# Fitting a helical minibinder to an ArsR family regulator

The site on this bacterial ArsR family transcriptional regulator poses a problem of mixed chemistry. Its helices display leucines, which are best shielded from water, beside polar and acidic side chains, which need water or a polar partner. A 66-residue minibinder has to accommodate both. All structures and outcomes here are computed, with no binding measured.

Target sequence: MILDTVDLPAEDPMTAAACLFHGFSDRSRLVILQHLLLGEHRVVELTDHLGLAQSTVSKHLACLRDCGLVTSRPQGRASIFSVTHPEATAQLLSAAETLLDLTGFAVTLCPNHGMSTHE

Starting binder: MDELLEILLKALKVNEAVFYYFVRIQLRAYASAEERDELIEKLKATDSYEDRKAIVKEFIEEIEAR

This is the structural model for those sequences.
């Protein structure tokens, strides 16, 4: 891992923003972030909370790390995950809840996540 | 209900932004958006953990009484 993620969001601000929002755009990843906002966790603890296979949770954690939303450190034989910027992440998620309240929880879908707007 | 209070108090110990987020999501099934906004504004007006804890407990008790 360590590095390679070069997912830099880097060279284009719109690509960086899209990558960030991609991290939030999955129900399981949102639940993982909610648990990690309450405290750091090992992968196995998250699988117990979500009832998902460990390989699936690990893929979600990798996506969240690539988007800059979580980080990990070794602890013994395991990796411990935490939110990189918990205050900012919680502020964004709160704003999203306000927006959902305003839209009445309409599931407004962009039919093409990621590339919806070329003509 | 004790689980709901436990989650909210755990979030309170992390930081205020995490706490307000968990107030919004954990109380969504029990309170309207307006009620949750009013609760958050009341919590923002307080500085102490004990006052915030008391406000949260009172709100949960009121919900249980519905």
């Amino acid at each position: 891992m360590i590095l390679d993620t070069v997912d830099l969001p880097a060279e284009d601000p719109m690509t960086a923003a899209a990558c960030l929002f991609h991290g939030f755009s999955d129900r399981s990843r949102l639940v993982i972030l909610q648990h990690l906002l309450l405290g750091e966790h090992r992968v196995v603890e998250l699988t117990d909370h979500l009832g998902l296979a460990q390989s699936t949770v690990s893929k979600h954690l990798a996506c969240l790390r690539d988007c800059g939303l979580v980080t990990s450190r070794p602890q013994g034989r395991a990796s411990i995950f935490s939110v990189t910027h918990p205050e900012a992440t919680a502020q964004l998620l709160s704003a999203a809840e306000t927006l959902l309240d305003l839209t009445g929880f309409a599931v407004t879908l962009c039919p093409n996540h990621g590339m919806s707007t070329h003509e | 209900m004790d689980e709901l209070l436990e989650i909210l108090l755990k979030a309170l110990k992390v930081n205020e932004a995490v706490f307000y987020y968990f107030v919004r999501i954990q109380l969504r099934a029990y309170a309207s958006a307006e009620e949750r906004d009013e609760l958050i504004e009341k919590l923002k007006a307080t500085d102490s953990y004990e006052d915030r804890k008391a406000i949260v407990k009172e709100f949960i008790e009121e919900i249980e009484a519905r």

At the start, binder Lys10 and Val14 in helix 1 rest on target Leu38. Helix 2 lays Val18, Tyr21 and Phe22 around target Leu37 and pairs Arg28 with target Glu97, while helix 3 pairs Arg36 with target Asp101. Each round mutates the parent sequence, meaning the best design so far.

## Round 1

Lys10Gln/Val14Ile/Phe22Gln yields a binder predicted to grip less firmly than the parent sequence, which is kept. Binder Gln10 gains a hydrogen bond to the backbone of target Leu38, and Ile14 still touches that leucine. However, Gln22 loses the phenyl ring's contacts with target Gln34 and Leu37, and binder Tyr21 loses its hydrogen bond to Gln34. These losses may outweigh the gain.

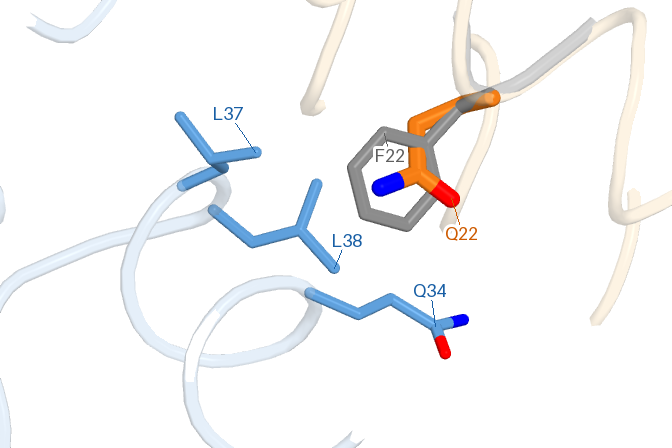
Phe22Gln, with the old side chain gray, the new one orange, and target Gln34, Leu37 and Leu38 blue. Each close-up shows one of several predicted models, with close polar atoms joined by dashes; the description keeps to bonds found in a majority of the models.

## Round 2

Predicted binding after Tyr21Ser/Arg24Tyr/Arg28Leu is far worse than that of the parent sequence. No reliable pose emerges, so only the old contacts offer clues. The binder gives up a ring lying against target Gln34, Leu37 and Leu93, an arginine against Ser94, and the salt bridge to Glu97.

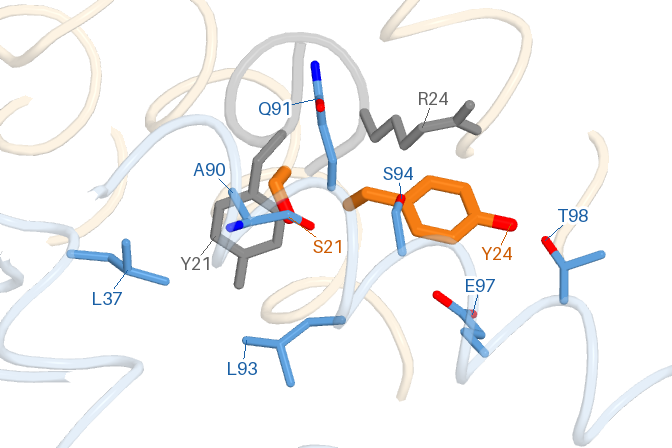
Tyr21Ser and Arg24Tyr with target Leu37, Leu93, Ser94 and Glu97.

## Round 3

Next comes Ala11Arg/Ala33Gln/Arg36Lys. This binder is expected to bind far more weakly, and its placement is uncertain. In the parent sequence, Ala11 grazes target Leu38, while Ala33 and Arg36 meet target Asp101. Lysine keeps arginine's charge without its forked hydrogen-bonding group, but either enlarged alanine could also be responsible.

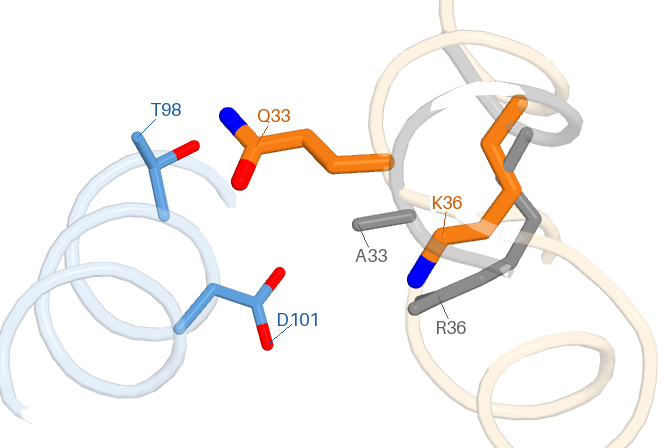
Ala33Gln and Arg36Lys with target Thr98 and Asp101.

## Round 4

For Tyr21Asp, the prediction is sharply reduced binding. The complex cannot be modelled confidently, but this single mutation isolates binder position 21. A short, charged aspartate probably cannot replace a ring that covers target Leu37 and Leu93, and burying its charge would be costly.

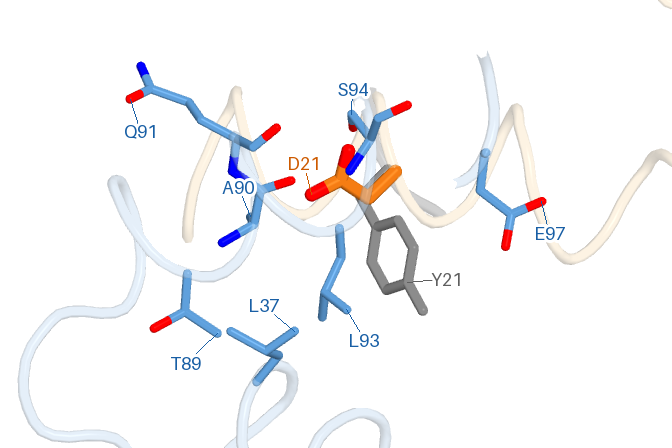
Tyr21Asp laid onto the parent's pose, near target Leu37, Ala90 and Leu93.

## Round 5

Asn15Tyr/Arg24Thr/Arg36Tyr gives a binder with a much looser predicted grip and no dependable pose. Binder Asn15, in a loop, only skims target Pro86 and Glu87, whereas Arg24 touches target Ser94 and Arg36 pairs with Asp101. Removing two positive charges facing an acidic surface is a plausible cause.

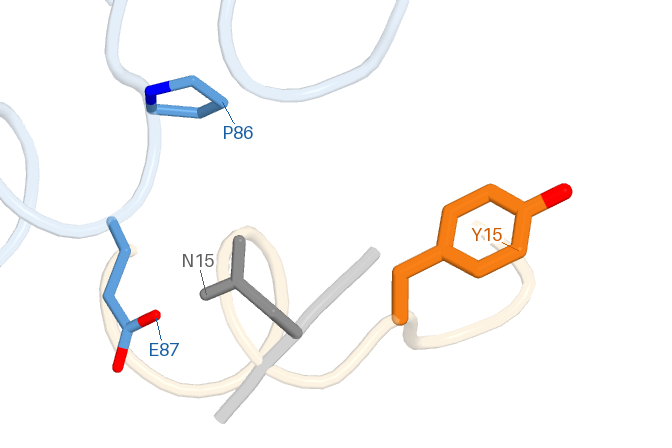
Asn15Tyr laid onto the parent's pose, beside target Pro86 and Glu87.

## Round 6

Modelled binding after Tyr21Phe is worse than that of the parent sequence. The ring still contacts target Gln34, Leu37 and Leu93, but the hydrogen bond to Gln34 goes with the hydroxyl. Target Glu97 also loses contact with binder Ile25 and gains a salt bridge to Arg36. The penalty is milder than with aspartate, suggesting that both ring and hydroxyl contribute.

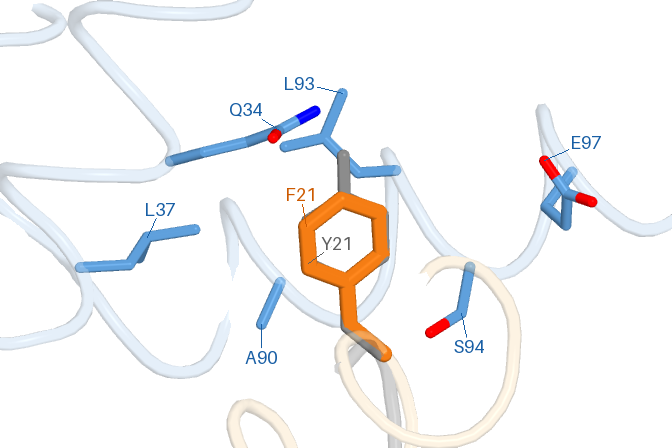
Tyr21Phe among target Gln34, Leu37 and Leu93.

## Round 7

This round tests Arg24Phe/Arg28Asp/Ala33Glu. The binder is computed to bind far more weakly, with no trustworthy placement. Besides replacing the arginine against target Ser94, it puts carboxylates at positions that face target Glu97 and Asp101 in the parent, so charge repulsion is a likely contributor.

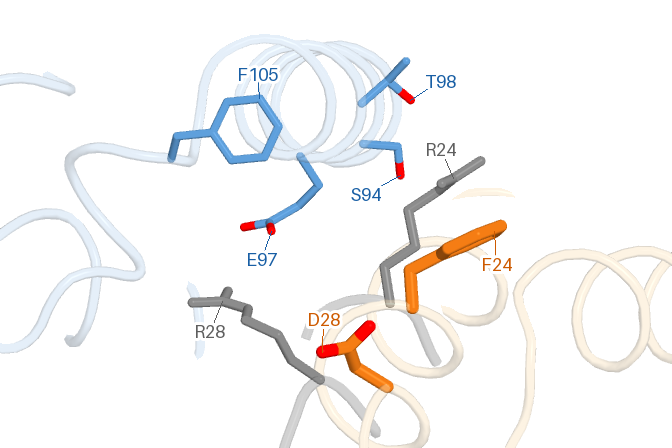
Arg28Asp and Arg24Phe with target Ser94, Glu97 and Thr98.

## Round 8

For Lys10Ala/Val18Leu/Tyr21Leu, the prediction is a large loss of binding, and the new contacts are uncertain. All three original side chains lie on the target's leucines. Leucine at binder position 21 remains hydrophobic but lacks tyrosine's flat ring and hydroxyl, though its effect cannot be separated from the others.

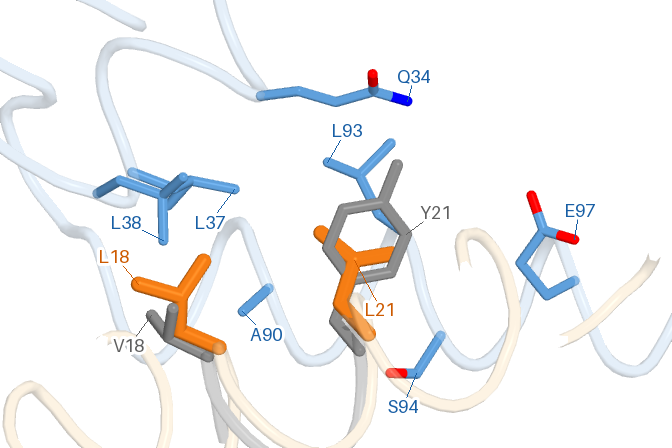
Tyr21Leu and Val18Leu laid onto the parent's pose, with target Gln34, Leu37, Leu38 and Leu93.

## Round 9

Phe22Met/Ile25Arg/Ala33Arg yields a binder predicted to grip more firmly, and it becomes the parent sequence. Binder Met22 keeps contact with target Gln34 and Leu38, though not Leu37. Arg25 forms a salt bridge with target Glu97, and Arg33 lies against target Asp101. Binder Arg24 also gains a hydrogen bond to target Ser94. Better charge complementarity is a reasonable explanation, although the three mutations arrive together.

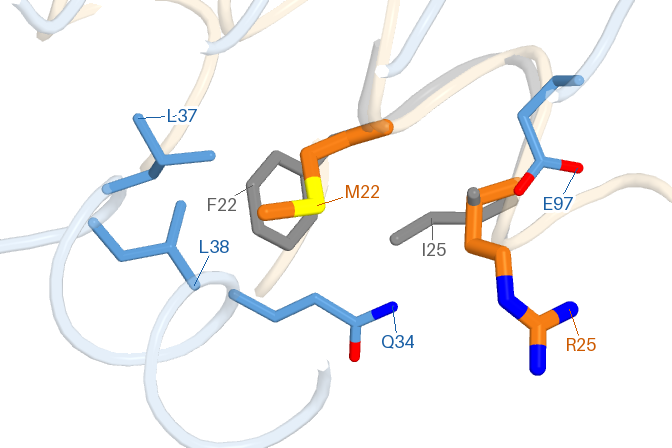
Phe22Met and Ile25Arg with target Gln34, Leu37, Leu38 and Glu97.

## Round 10

Predicted binding after Gln26Phe is about level with that of the parent sequence, so the mutation is not kept. Either side chain only brushes target Gln34. Binder Arg25 loses its salt bridge to target Glu97 at no evident cost.

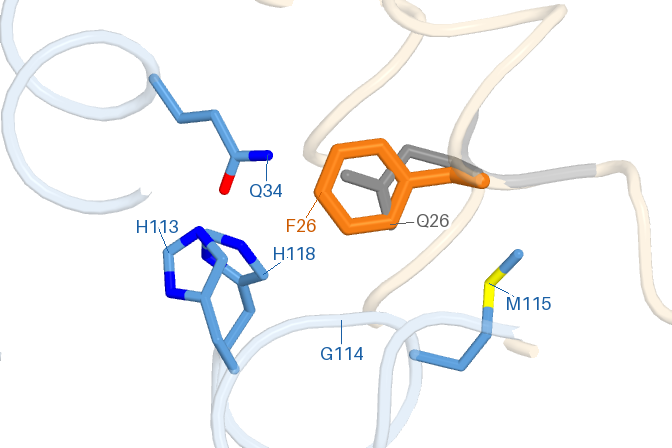
Gln26Phe near target Gln34, His113 and Met115, with the old binder laid onto the new pose.

## Round 11

The next variant is Lys10Gln/Ala17Pro/Ile55Leu. It is expected to bind more weakly. Binder position 10 nearly lets go of target Leu38, Pro17 retains alanine's contact with target Glu87, and position 55 in helix 4 has no lasting target contact either way. Reduced packing or proline's constraint on the backbone could explain the decline.

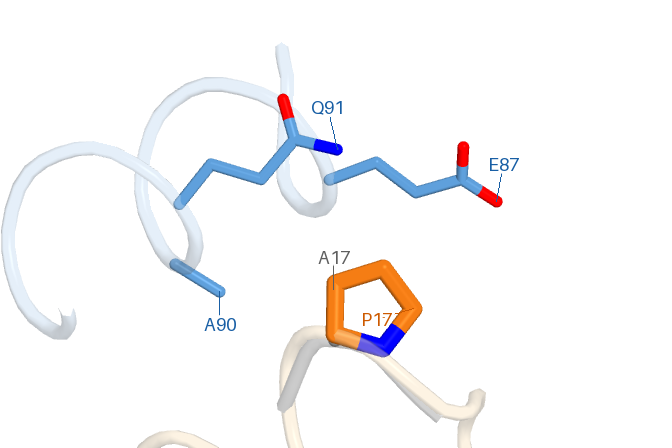
Ala17Pro near target Glu87, Ala90 and Gln91, with the old binder laid onto the new pose.

## Round 12

For Arg25Leu, the prediction is reduced binding. Leucine touches target Gln34 and Glu97, as the original isoleucine does, but cannot form a salt bridge. Since round 10 loses that bridge harmlessly, a positive charge near Glu97 may matter more than one exact pairing.

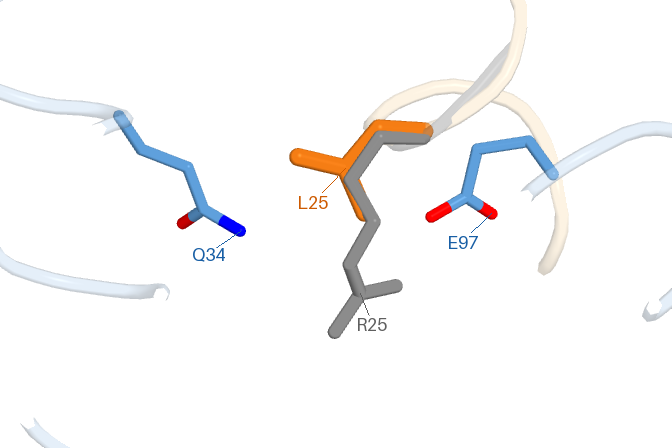
Arg25Leu with target Gln34 and Glu97.

## Round 13

Lys10Ala/Ala11Glu/Arg36Met produces a binder predicted to hold far less firmly, without a credible pose. The mutations shorten one side chain on target Leu38, place an acid near that leucine, and remove a salt bridge to target Asp101. Any of these could hurt.

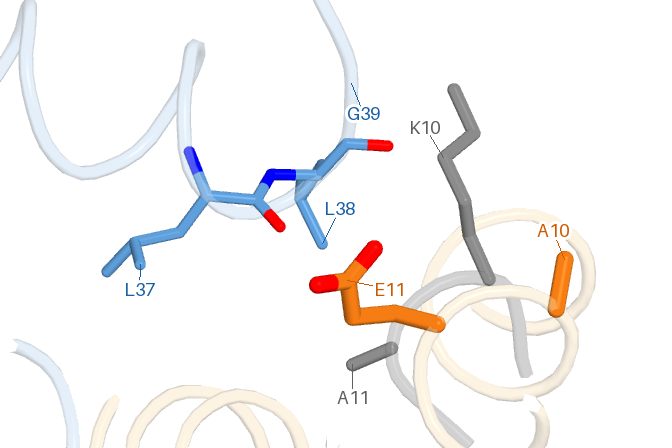
Ala11Glu and Lys10Ala laid onto the parent's pose, beside target Leu37, Leu38 and Gly39.

## Round 14

Computed binding after Val18Tyr is far worse than that of the parent sequence. Valine touches target Leu37, while tyrosine also reaches Leu38 and hydrogen-bonds to the backbone of Gln34. Yet binder Tyr21 loses its packing against target Gln34, Leu37 and Ala90. The larger residue seems to gain its contacts by displacing a more valuable neighbor.

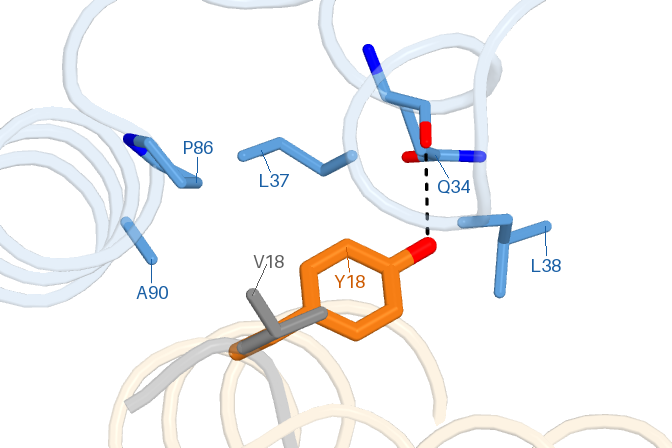
Val18Tyr among target Gln34, Leu37, Leu38 and Ala90.

## Round 15

Here the mutation is Met22His. This binder is predicted to bind more weakly. Both side chains contact target Gln34 and Leu38, so the contacts do not explain the loss. Histidine may simply be too polar beside the leucine, as glutamine may be in round 1.

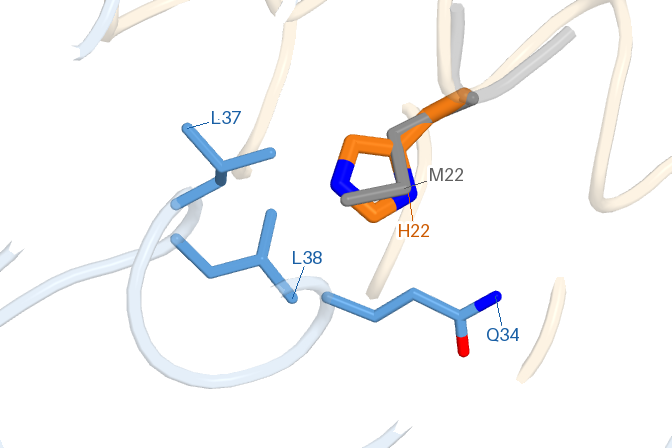
Met22His near target Gln34, Leu37 and Leu38, with the old binder laid onto the new pose.

## Round 16

For Ala17Pro/Val18Ile/Arg25Leu, the prediction is greatly reduced binding. Binder Pro17 and Ile18 preserve the contacts with target Glu87 and Leu37, while Leu25 forfeits the salt bridge to Glu97. The drop exceeds that of Arg25Leu alone, implying a further cost that the contacts do not reveal.

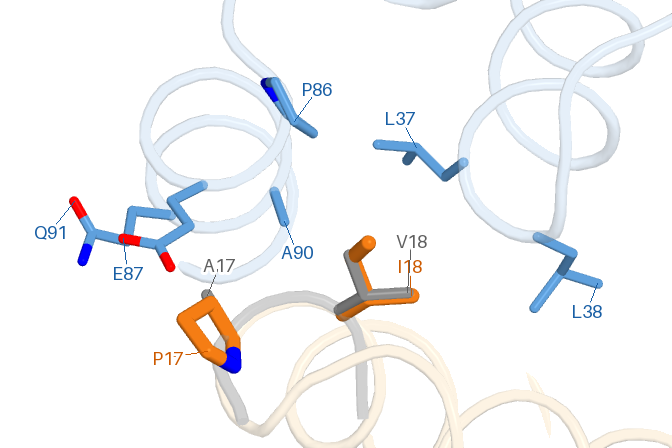
Val18Ile and Ala17Pro with target Leu37, Pro86, Glu87 and Ala90.

## Round 17

Tyr20Ala yields a binder with a firmer predicted grip, and it becomes the parent sequence. Both residues merely graze target Ser94. Binder Arg28 gains a contact with target Ala106, while Arg25 loses its salt bridge to Glu97. These changes offer no clear explanation, though removing a bulky peripheral ring may let the helix settle better.

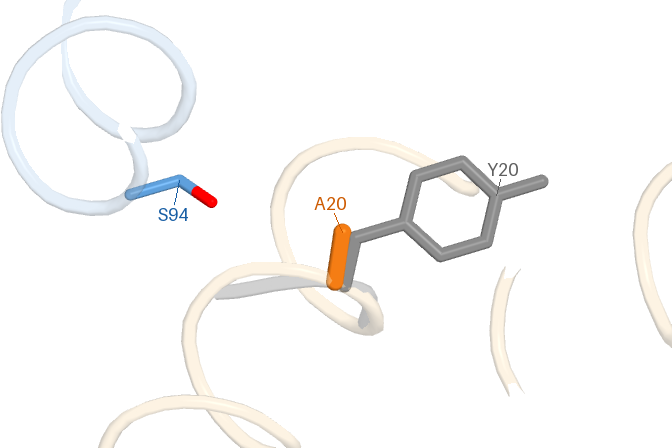
Tyr20Ala beside target Ser94.

## Round 18

Modelled binding after Val14Lys/Asn15Ser/Gln26Phe is better than that of the parent sequence, and all three are carried forward. Binder Lys14 keeps the contact with target Leu38, presumably through its hydrocarbon stem, and Ser15 has no steady partner. Phe26 now rests against target Gln34 and Met22 reaches target Leu37, although Arg28 leaves Ala106. Gln26Phe alone makes little difference in round 10, so any benefit from it probably depends on the surrounding mutations.

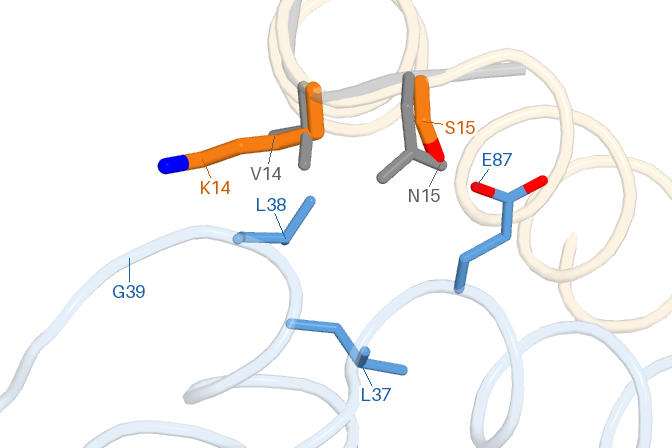
Val14Lys and Asn15Ser with target Leu37, Leu38, Gly39 and Glu87.

## Round 19

This round tests Ile7Glu/Arg24Gly/Arg25Leu. The binder is expected to bind far more weakly. Glu7 remains peripheral, Gly24 loses the hydrogen bond to target Ser94, and position 25 shifts from target Glu97 to Gln34. Binder Tyr21 loses its hydrogen bond, and a new one between binder Ser15 and target Glu87 does not compensate. Lost positive charge and glycine's tendency to loosen helices may both contribute.

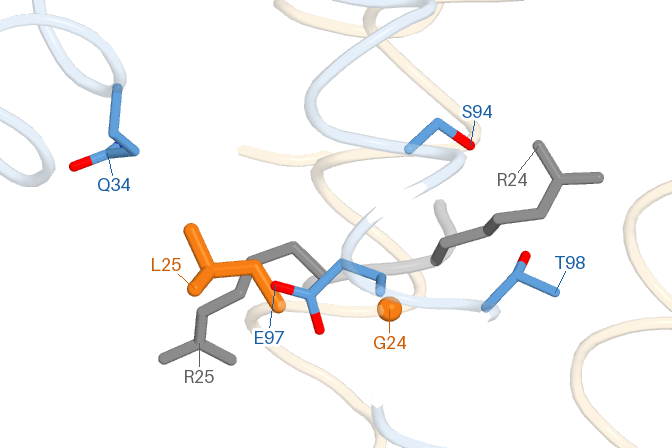
Arg24Gly and Arg25Leu with target Gln34, Ser94 and Glu97.

## What this target wants

The best design comes from round 18 and carries Val14Lys/Asn15Ser/Tyr20Ala/Phe22Met/Ile25Arg/Gln26Phe/Ala33Arg. It is predicted to bind far better than the starting binder, with a confidently modelled interface.

Final binder: MDELLEILLKALKKSEAVFAYMVRRFLRAYASREERDELIEKLKATDSYEDRKAIVKEFIEEIEAR

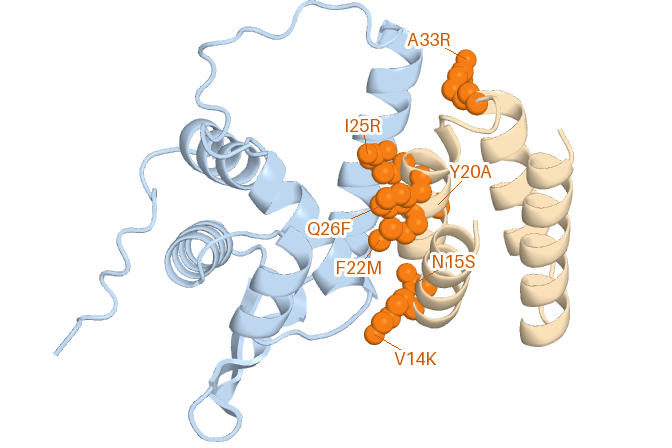
The final complex, with the target pale blue, the binder pale orange and the mutated side chains as orange spheres.

The predictions favor an interface centered on binder helix 2. Position 21 wants tyrosine, whose ring covers target Leu37 and Leu93 while its hydroxyl bonds to Gln34. Around it, they favor a compact valine at 18, a nonpolar residue such as methionine at 22, and alanine over tyrosine at 20.

Toward target Ser94, Glu97 and Asp101, they favor arginines at binder positions 24, 25, 28, 33 and 36. Only position 25 is tested alone, so the evidence for the others comes from combined mutations.

The predictions argue against stripping those positive charges, facing the target's acids with more acids, or putting polar residues at 22. Proline at 17 is suspect, though never isolated. They also warn against bulk at 18, where extra contacts come at the expense of Tyr21.